The target is D-ribose pyranase from Spiroplasma helicoides.

Target sequence: MLKSNFINSNILEVVSKMGHFDTICICDAGLPIPKEVVRIDLSYVKGKPPFLDLVNSFAEIFSFQKVILASEIKTENSENLNALKKIIDPNKMEFLPHEDFKKLTKNCVAIIRTGECTKFSNIILESGVNF

Starting minibinder: GEEKEAAERLRRIFRYAKAYINIYMKNGKYREAIRYIYEYMAVMAAAAGNGPSRPIYEEFRKFSRKARKYIRKHYRKELLEKEKKEGEKKQ

Predicted complex (target, then binder):
């Protein structure tokens, strides 16, 4: 069995193939997911799994150099943004309008869907190096 | 598939980079757009090497030249200072 606390096989398969500058998205329950992008749907009921729980666990196994959030999170969901700042260095955060954020998700290697029901709980993580 | 997977990855990075750089140019963030162009050029050049994916990198170089020309037209003063520093490396 893996020593890592992170054991989801579908996520590990994708992450193990990612290189520098590849991107992956973790999204709320409402984000439209393009059919051509790999969908990893973890949701099973409203709110579960929570967005922050997944981001926190993912950050333990994934080396990222930048994250992208929708600018709207600042006013529409400051609570989740403040919680994200405890997980992710704010200097790595970049904000784009939600419509532009959605354009970038088309070219992510995968989109991981959570059950999160609070607004604009979506993040793109850009792979860094771990060496 | 290792050759096919490598090409698919490079095309995905290309499409992402193009969308990302265009967003910054649209929003008038020309310094950032220039920095990202050079970062993605370096990443794509290294990933493509001299292998069968080289044409994908060459497509990105064409995009890069068009993007830099657009930026030069709209942010000439700062672009000219940057090109003075980099011109000797690129010629």
């Amino acid at each position: 069995m893996l020593k890592s606390n992170f054991i989801n096989s579908n996520i590990l398969e994708v992450v193990s193939k990612m290189g520098h500058f590849d991107t992956i998205c973790i999204c709320d329950a409402g984000l439209p997911i393009p059919k051509e992008v790999v969908r990893i749907d973890l949701s099973y009921v409203k709110g579960k799994p929570p967005f922050l729980d997944l981001v926190n666990s993912f950050a333990e196994i994934f080396s990222f150099q930048k994250v992208i959030l929708a600018s709207e999170i600042k006013t529409e969901n400051s609570e989740n943004l403040n919680a994200l700042k405890k997980i992710i260095d704010p200097n790595k955060m970049e904000f784009l309008p939600h419509e532009d954020f959605k354009k970038l998700t088309k070219n992510c290697v995968a989109i991981i869907r959570t059950g999160e029901c609070t607004k604009f709980s979506n993040i793109i993580l850009e792979s860094g190096v771990n060496f | 598939g290792e050759e096919k997977e490598a090409a698919e990855r490079l095309r995905r990075i290309f499409r992402y980079a193009k969308a990302y750089i265009n967003i910054y140019m649209k929003n008038g963030k020309y310094r950032e757009a220039i920095r990202y162009i050079y970062e993605y050029m370096a990443v794509m050049a290294a990933a493509a090497g001299n292998g069968p994916s080289r044409p994908i990198y060459e497509e990105f170089r064409k995009f890069s030249r068009k993007a830099r020309k657009y930026i030069r037209k709209h942010y000439r003063k700062e672009l000219l200072e940057k090109e003075k520093k980099e011109g000797e490396k690129k010629q």

All structures and binding outcomes described here are computed predictions, and none comes from an experiment.

## Variant 1: R12P, Y24G, E39R

With R12P, Y24G and E39R, the modelled interaction gets weaker, so the starting design remains the parent. In the binder's first helix, R12 lies against target N107 and V109, while Y24 hydrogen-bonds to target E94 and rests on L96. Proline and glycine give up nearly all of this, and both tend to destabilize helices. In the second helix, R39 trades contact with target F21 for a hydrogen bond to Q65. Any of these mutations could contribute to the loss.

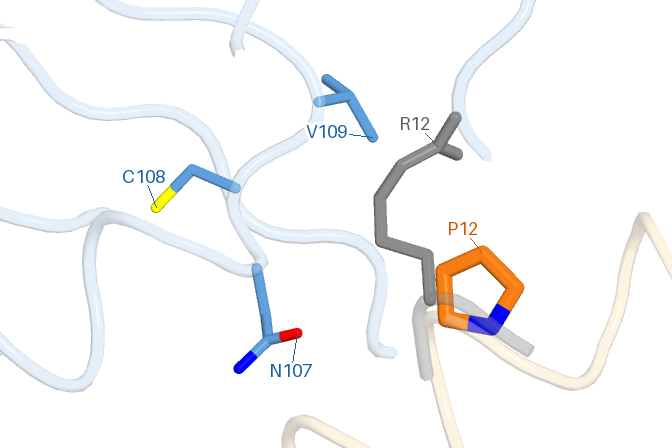
R12P beside target N107, C108 and V109, with the old side chain in gray, the new one in orange and target residues in blue. In every panel, a dashed line is a polar contact in that particular model; the text counts only contacts that most of the models share.

## Variant 2: I13V

I13V ranks lower than the parent and is dropped. I13 only grazes target D22, whereas the smaller valine sits against target F21. However, binder R9 loses its salt bridge to target D22, and binder R12 its contact with target N107. These neighboring losses may outweigh the new contact.

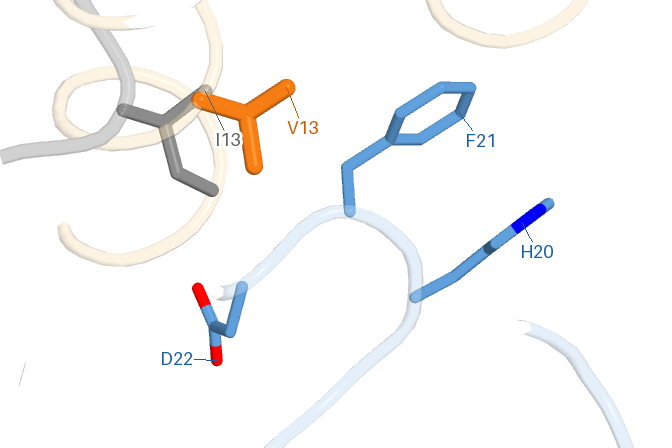
I13V with target H20, F21 and D22.

## Variant 3: R9F, Y20K, Y24S

The combination of R9F, Y20K and Y24S is expected to be a weaker binder and is set aside. F9 cannot reproduce the arginine's salt bridge to target D22 or its hydrogen bond to the H20 backbone. K20 pairs with target E94 and E126 but gives up the tyrosine's packing on I68 and L104, and S24 makes no lasting contact. The new salt bridges apparently do not make up for what is removed.

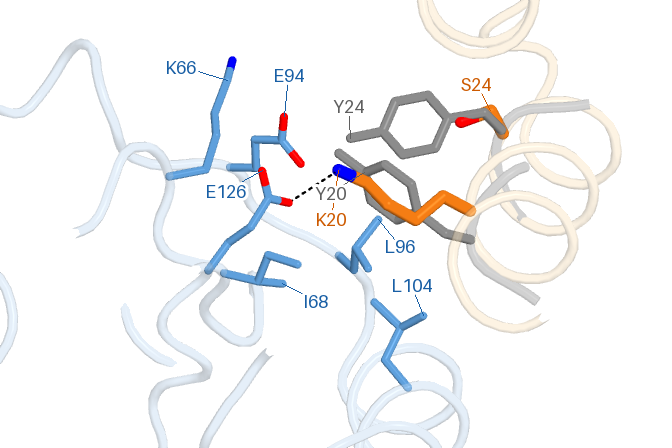
Y20K and Y24S with target K66, I68, E94, L96, L104 and E126.

## Variant 4: I23K

I23K ranks far lower, and the parent stays. I23, in the first helix, nestles against target L96, D100 and L104. With lysine there, the binder has no reliable predicted placement, so new contacts cannot be read. A likely cause is the cost of pressing a charge against the leucines, even with an aspartate nearby.

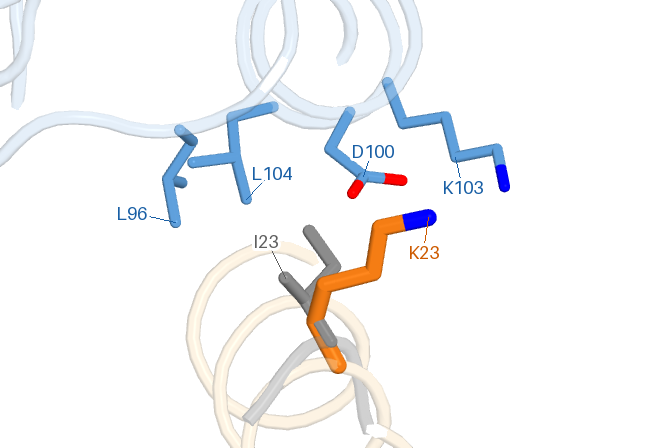
I23K, superimposed on the parent's pose, with target L96, D100, K103 and L104.

## Variant 5: Y16F

Y16F strengthens the modelled interaction and becomes the parent. The ring, on the first helix, keeps its contacts with target T23, L104 and N107 and now also reaches I124. The tyrosine hydroxyl had no hydrogen bond to the target, so removing it plausibly lets the ring settle into a largely nonpolar site without burying an unpaired polar group.

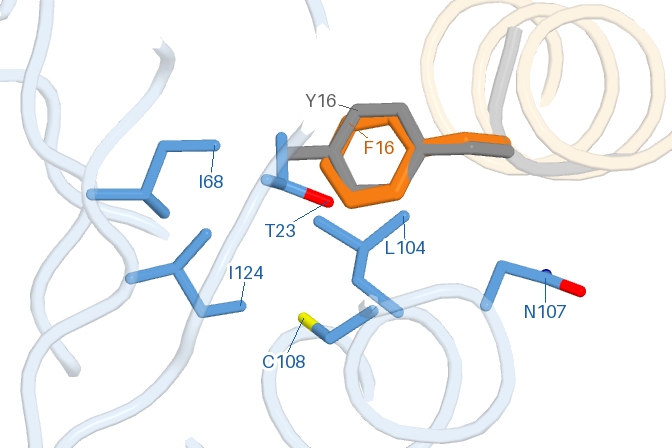
Y16F with target T23, I68, L104, N107, C108 and I124.

## Variant 6: Y20D, I23A, V43Y

Together, Y20D, I23A and V43Y are far inferior by the score and are discarded. No dependable pose emerges. In the parent, Y20 and I23 cover target L96 and L104, and V43 touches target F21. Aspartate and alanine would probably leave the leucines poorly covered, with D20 also bringing a negative charge near target E94, but this variant cannot separate the three effects.

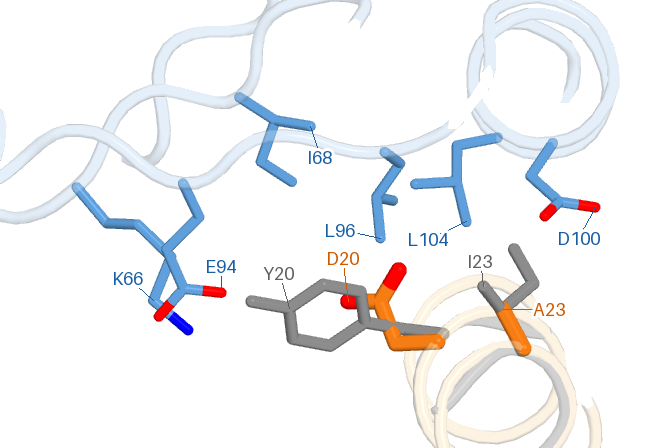
Y20D and I23A, superimposed on the parent's pose, with target K66, I68, E94, L96, D100 and L104.

## Variant 7: V43Y

V43Y alone is expected to be a stronger binder and is carried forward. From the second helix, valine reaches only target F21. Tyrosine lies against both H20 and F21 and hydrogen-bonds to the H20 backbone, which suggests that this site rewards a larger, polar ring. Binder I13 and F16 also gain contacts, with target F21 and I68 respectively. The previous variant's decline therefore probably came from its other mutations.

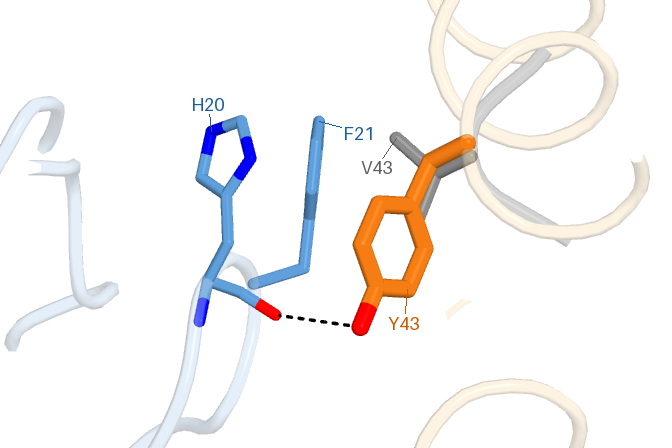
V43Y with target H20 and F21.

## Variant 8: Y43H

Y43H ranks about level with the parent, which keeps its tyrosine. Histidine preserves the packing on target H20 and F21 as well as the backbone hydrogen bond. Either ring seems able to do the job.

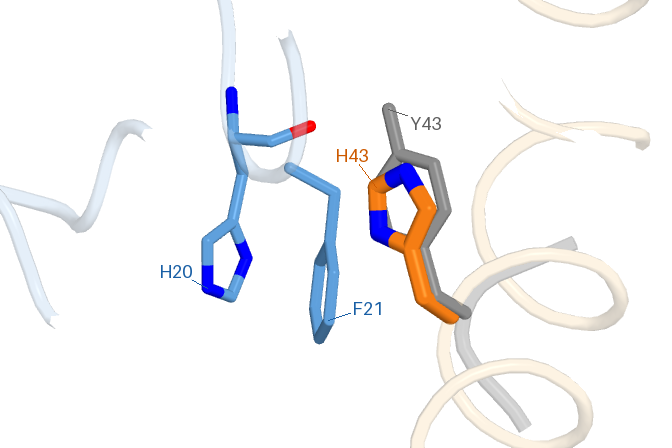
Y43H with target H20 and F21.

## Variant 9: K29R, I37A, M41A

K29R, I37A and M41A leave the modelled interaction essentially unchanged and are not kept. R29, in a binder loop, adds a hydrogen bond to the backbone of target F95, and binder R35 pairs with target E94, without evident benefit. Positions 37 and 41 in the second helix have no sustained contact with the target before or after.

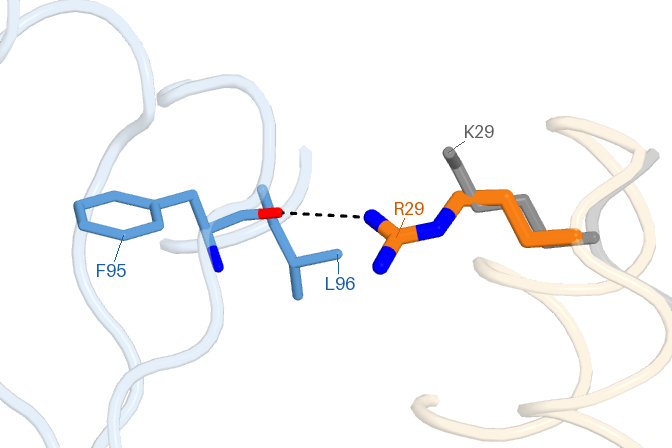
K29R with target F95 and L96.

## Variant 10: I13L, A19S, N27Q

The variant with I13L, A19S and N27Q scores much like the parent, which is retained. Leucine touches target F21 as isoleucine does. Position 19 still only skims the target near L104, and position 27 near D100. Binder F16 loses contact with target I68, but these conservative swaps have little net effect.

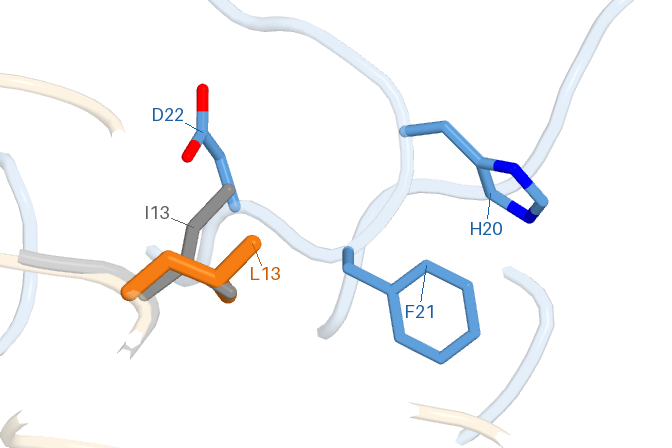
I13L with target H20, F21 and D22.

## Variant 11: N27D

N27D makes no appreciable difference to the ranking and is left behind. Asparagine only brushes target D100, and aspartate has no persistent contact, so there is little to lose. Binder K26 is no longer close to the like-charged target K103, but no gain follows.

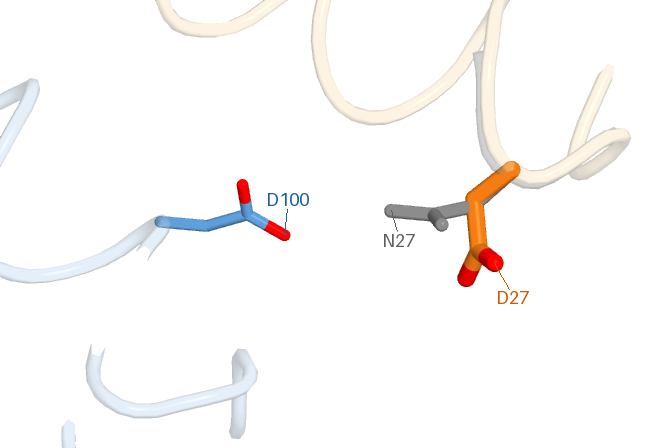
N27D with target D100.

## Variant 12: Y20F, N27H, E32K

With Y20F, N27H and E32K, the design is superior by the score and becomes the new parent. F20 gives up a hydrogen bond to target K66 but packs against that residue, while still covering I68, L96 and L104. H27 hydrogen-bonds to target D100. In the second helix, K32 forms a salt bridge with target E94, where the glutamate had no stable contact. Binder K26 also pairs with target D100, and binder Y36 settles against target K66 and E94. Each mutation looks chemically suitable, but none is tested alone, so they share the credit.

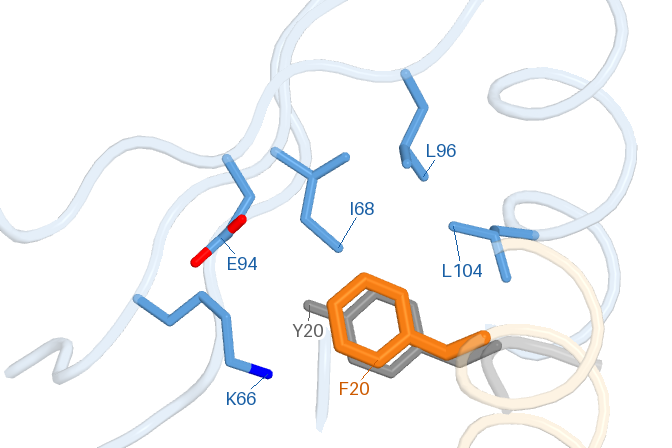
Y20F with target K66, I68, E94, L96 and L104.

## Variant 13: R15N, A19D, I23L

R15N, A19D and I23L give a design expected to bind about as well as the parent, and they are not adopted. N15 loses the arginine's hydrogen bond to target N107, while D19 makes one to that residue and a salt bridge to target K106, perhaps compensating. L23 keeps the isoleucine's contacts with target L96, D100 and L104, consistent with a site that accepts either branched nonpolar side chain.

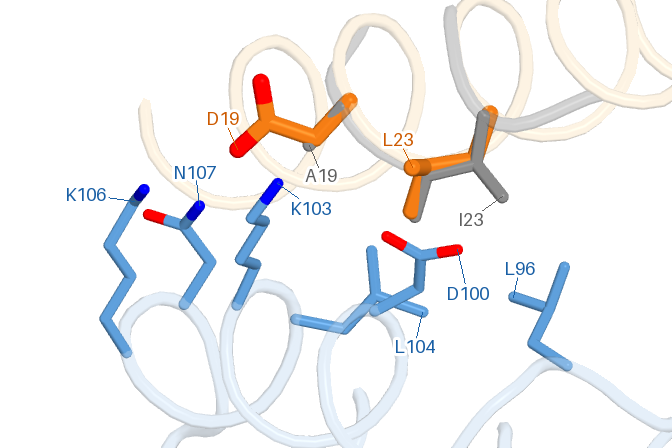
I23L and A19D with target L96, D100, K103, L104, K106 and N107.

## Variant 14: R12V, I23H, Y24H

The modelled interaction gets much weaker with R12V, I23H and Y24H, so the parent stands. V12 loses the salt bridge to target D22 and most contact with N107 and V109. H23 hydrogen-bonds to target D100 and touches L96 and P97, but leaves L104. H24 loses the hydrogen bond to target E94 and the packing on L96, and binder K26 no longer pairs with target D100. The decline fits the earlier sensitivity at position 23, although all three mutations may matter.

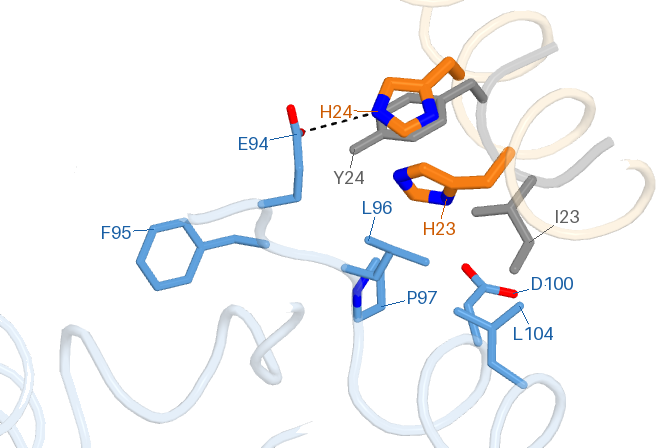
I23H and Y24H with target E94, F95, L96, P97, D100 and L104.

## Variant 15: K90N

K90N ranks about the same and is not carried forward. The position lies at the end of the binder's third helix, where neither side chain engages the target.

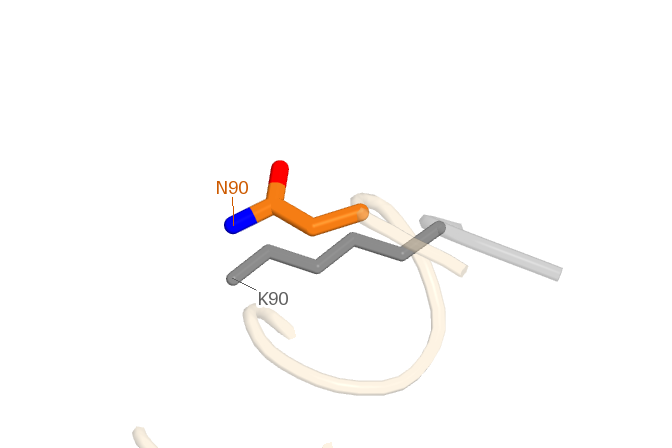
K90N, with no target residue near enough to show.

## Variant 16: A19D

On its own, A19D leaves predicted binding about where it was, and the parent keeps alanine. Like alanine, the aspartate makes only glancing contact around target L104 and N107, and it also grazes K103. The salt bridge and hydrogen bond of variant 13 do not appear, so they may depend on the accompanying mutations.

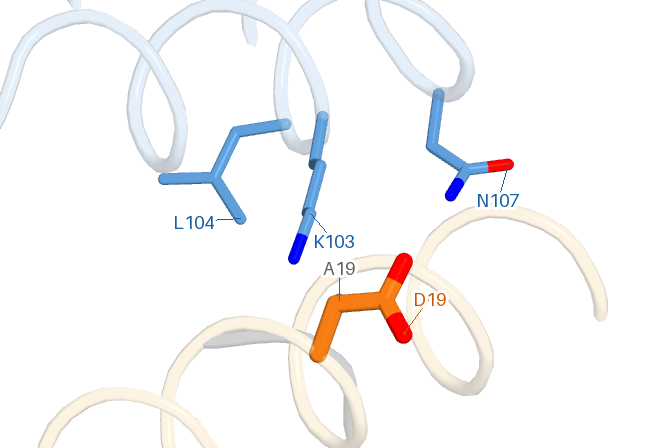
A19D with target K103, L104 and N107.

## Variant 17: I71V

I71V is comparable to the parent by the score and is not retained. Neither residue at this third-helix position contacts the target steadily. Binder R15 loses its hydrogen bond to target N107, a change that the contacts at position 71 do not explain.

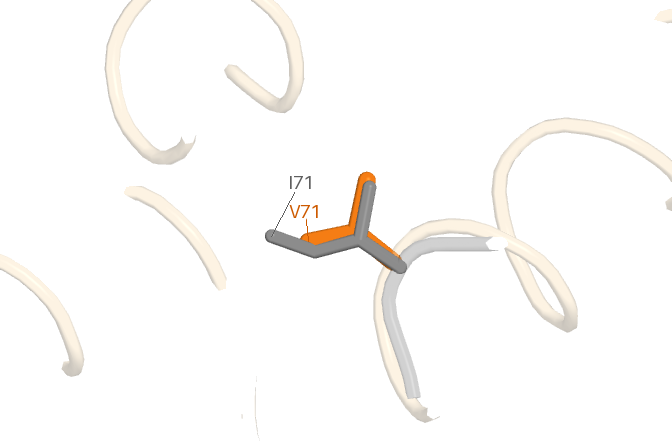
I71V, with no target residue near enough to show.

## The final design and what the target favors

The best design is variant 12, which carries Y16F, Y20F, N27H, E32K and V43Y. It ranks far higher than the starting design, and its interface is predicted with confidence.

Final sequence: GEEKEAAERLRRIFRFAKAFINIYMKHGKYRKAIRYIYEYMAYMAAAAGNGPSRPIYEEFRKFSRKARKYIRKHYRKELLEKEKKEGEKKQ

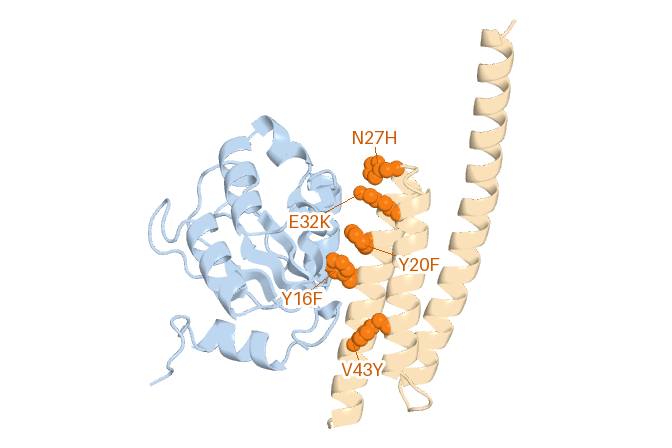
The final complex, with the target in pale blue, the binder in pale orange and side chains that differ from the start as orange spheres.

The predictions favor nonpolar side chains from the binder's first helix over target I68, L96, L104 and I124. That means phenylalanine rather than tyrosine at 16, an aromatic ring at 20, and isoleucine or leucine at 23. At target H20 and F21, they favor a ring at binder position 43 that can also hydrogen-bond to the backbone, either tyrosine or histidine, with binder I13 and Y40 alongside.

Around these patches, the favored design meets the target's acidic residues with positive charges and hydrogen-bond donors. Binder R9 and R12 engage target D22, and binder K26 and H27 engage target D100. Binder Y24, K32, R35 and Y36 gather around target E94, while binder Y40 bonds to target K66 and E126.

The clearest thing to avoid is lysine at binder position 23, and valine at 13 also ranks lower. Combined mutations further caution against small or polar residues at 23, charges at 20, and replacing R9, R12 or Y24. The substitutions tried at binder positions 19, 37, 41, 71 and 90 bring no predicted gain, and an added hydrogen bond or salt bridge does not by itself ensure a higher rank.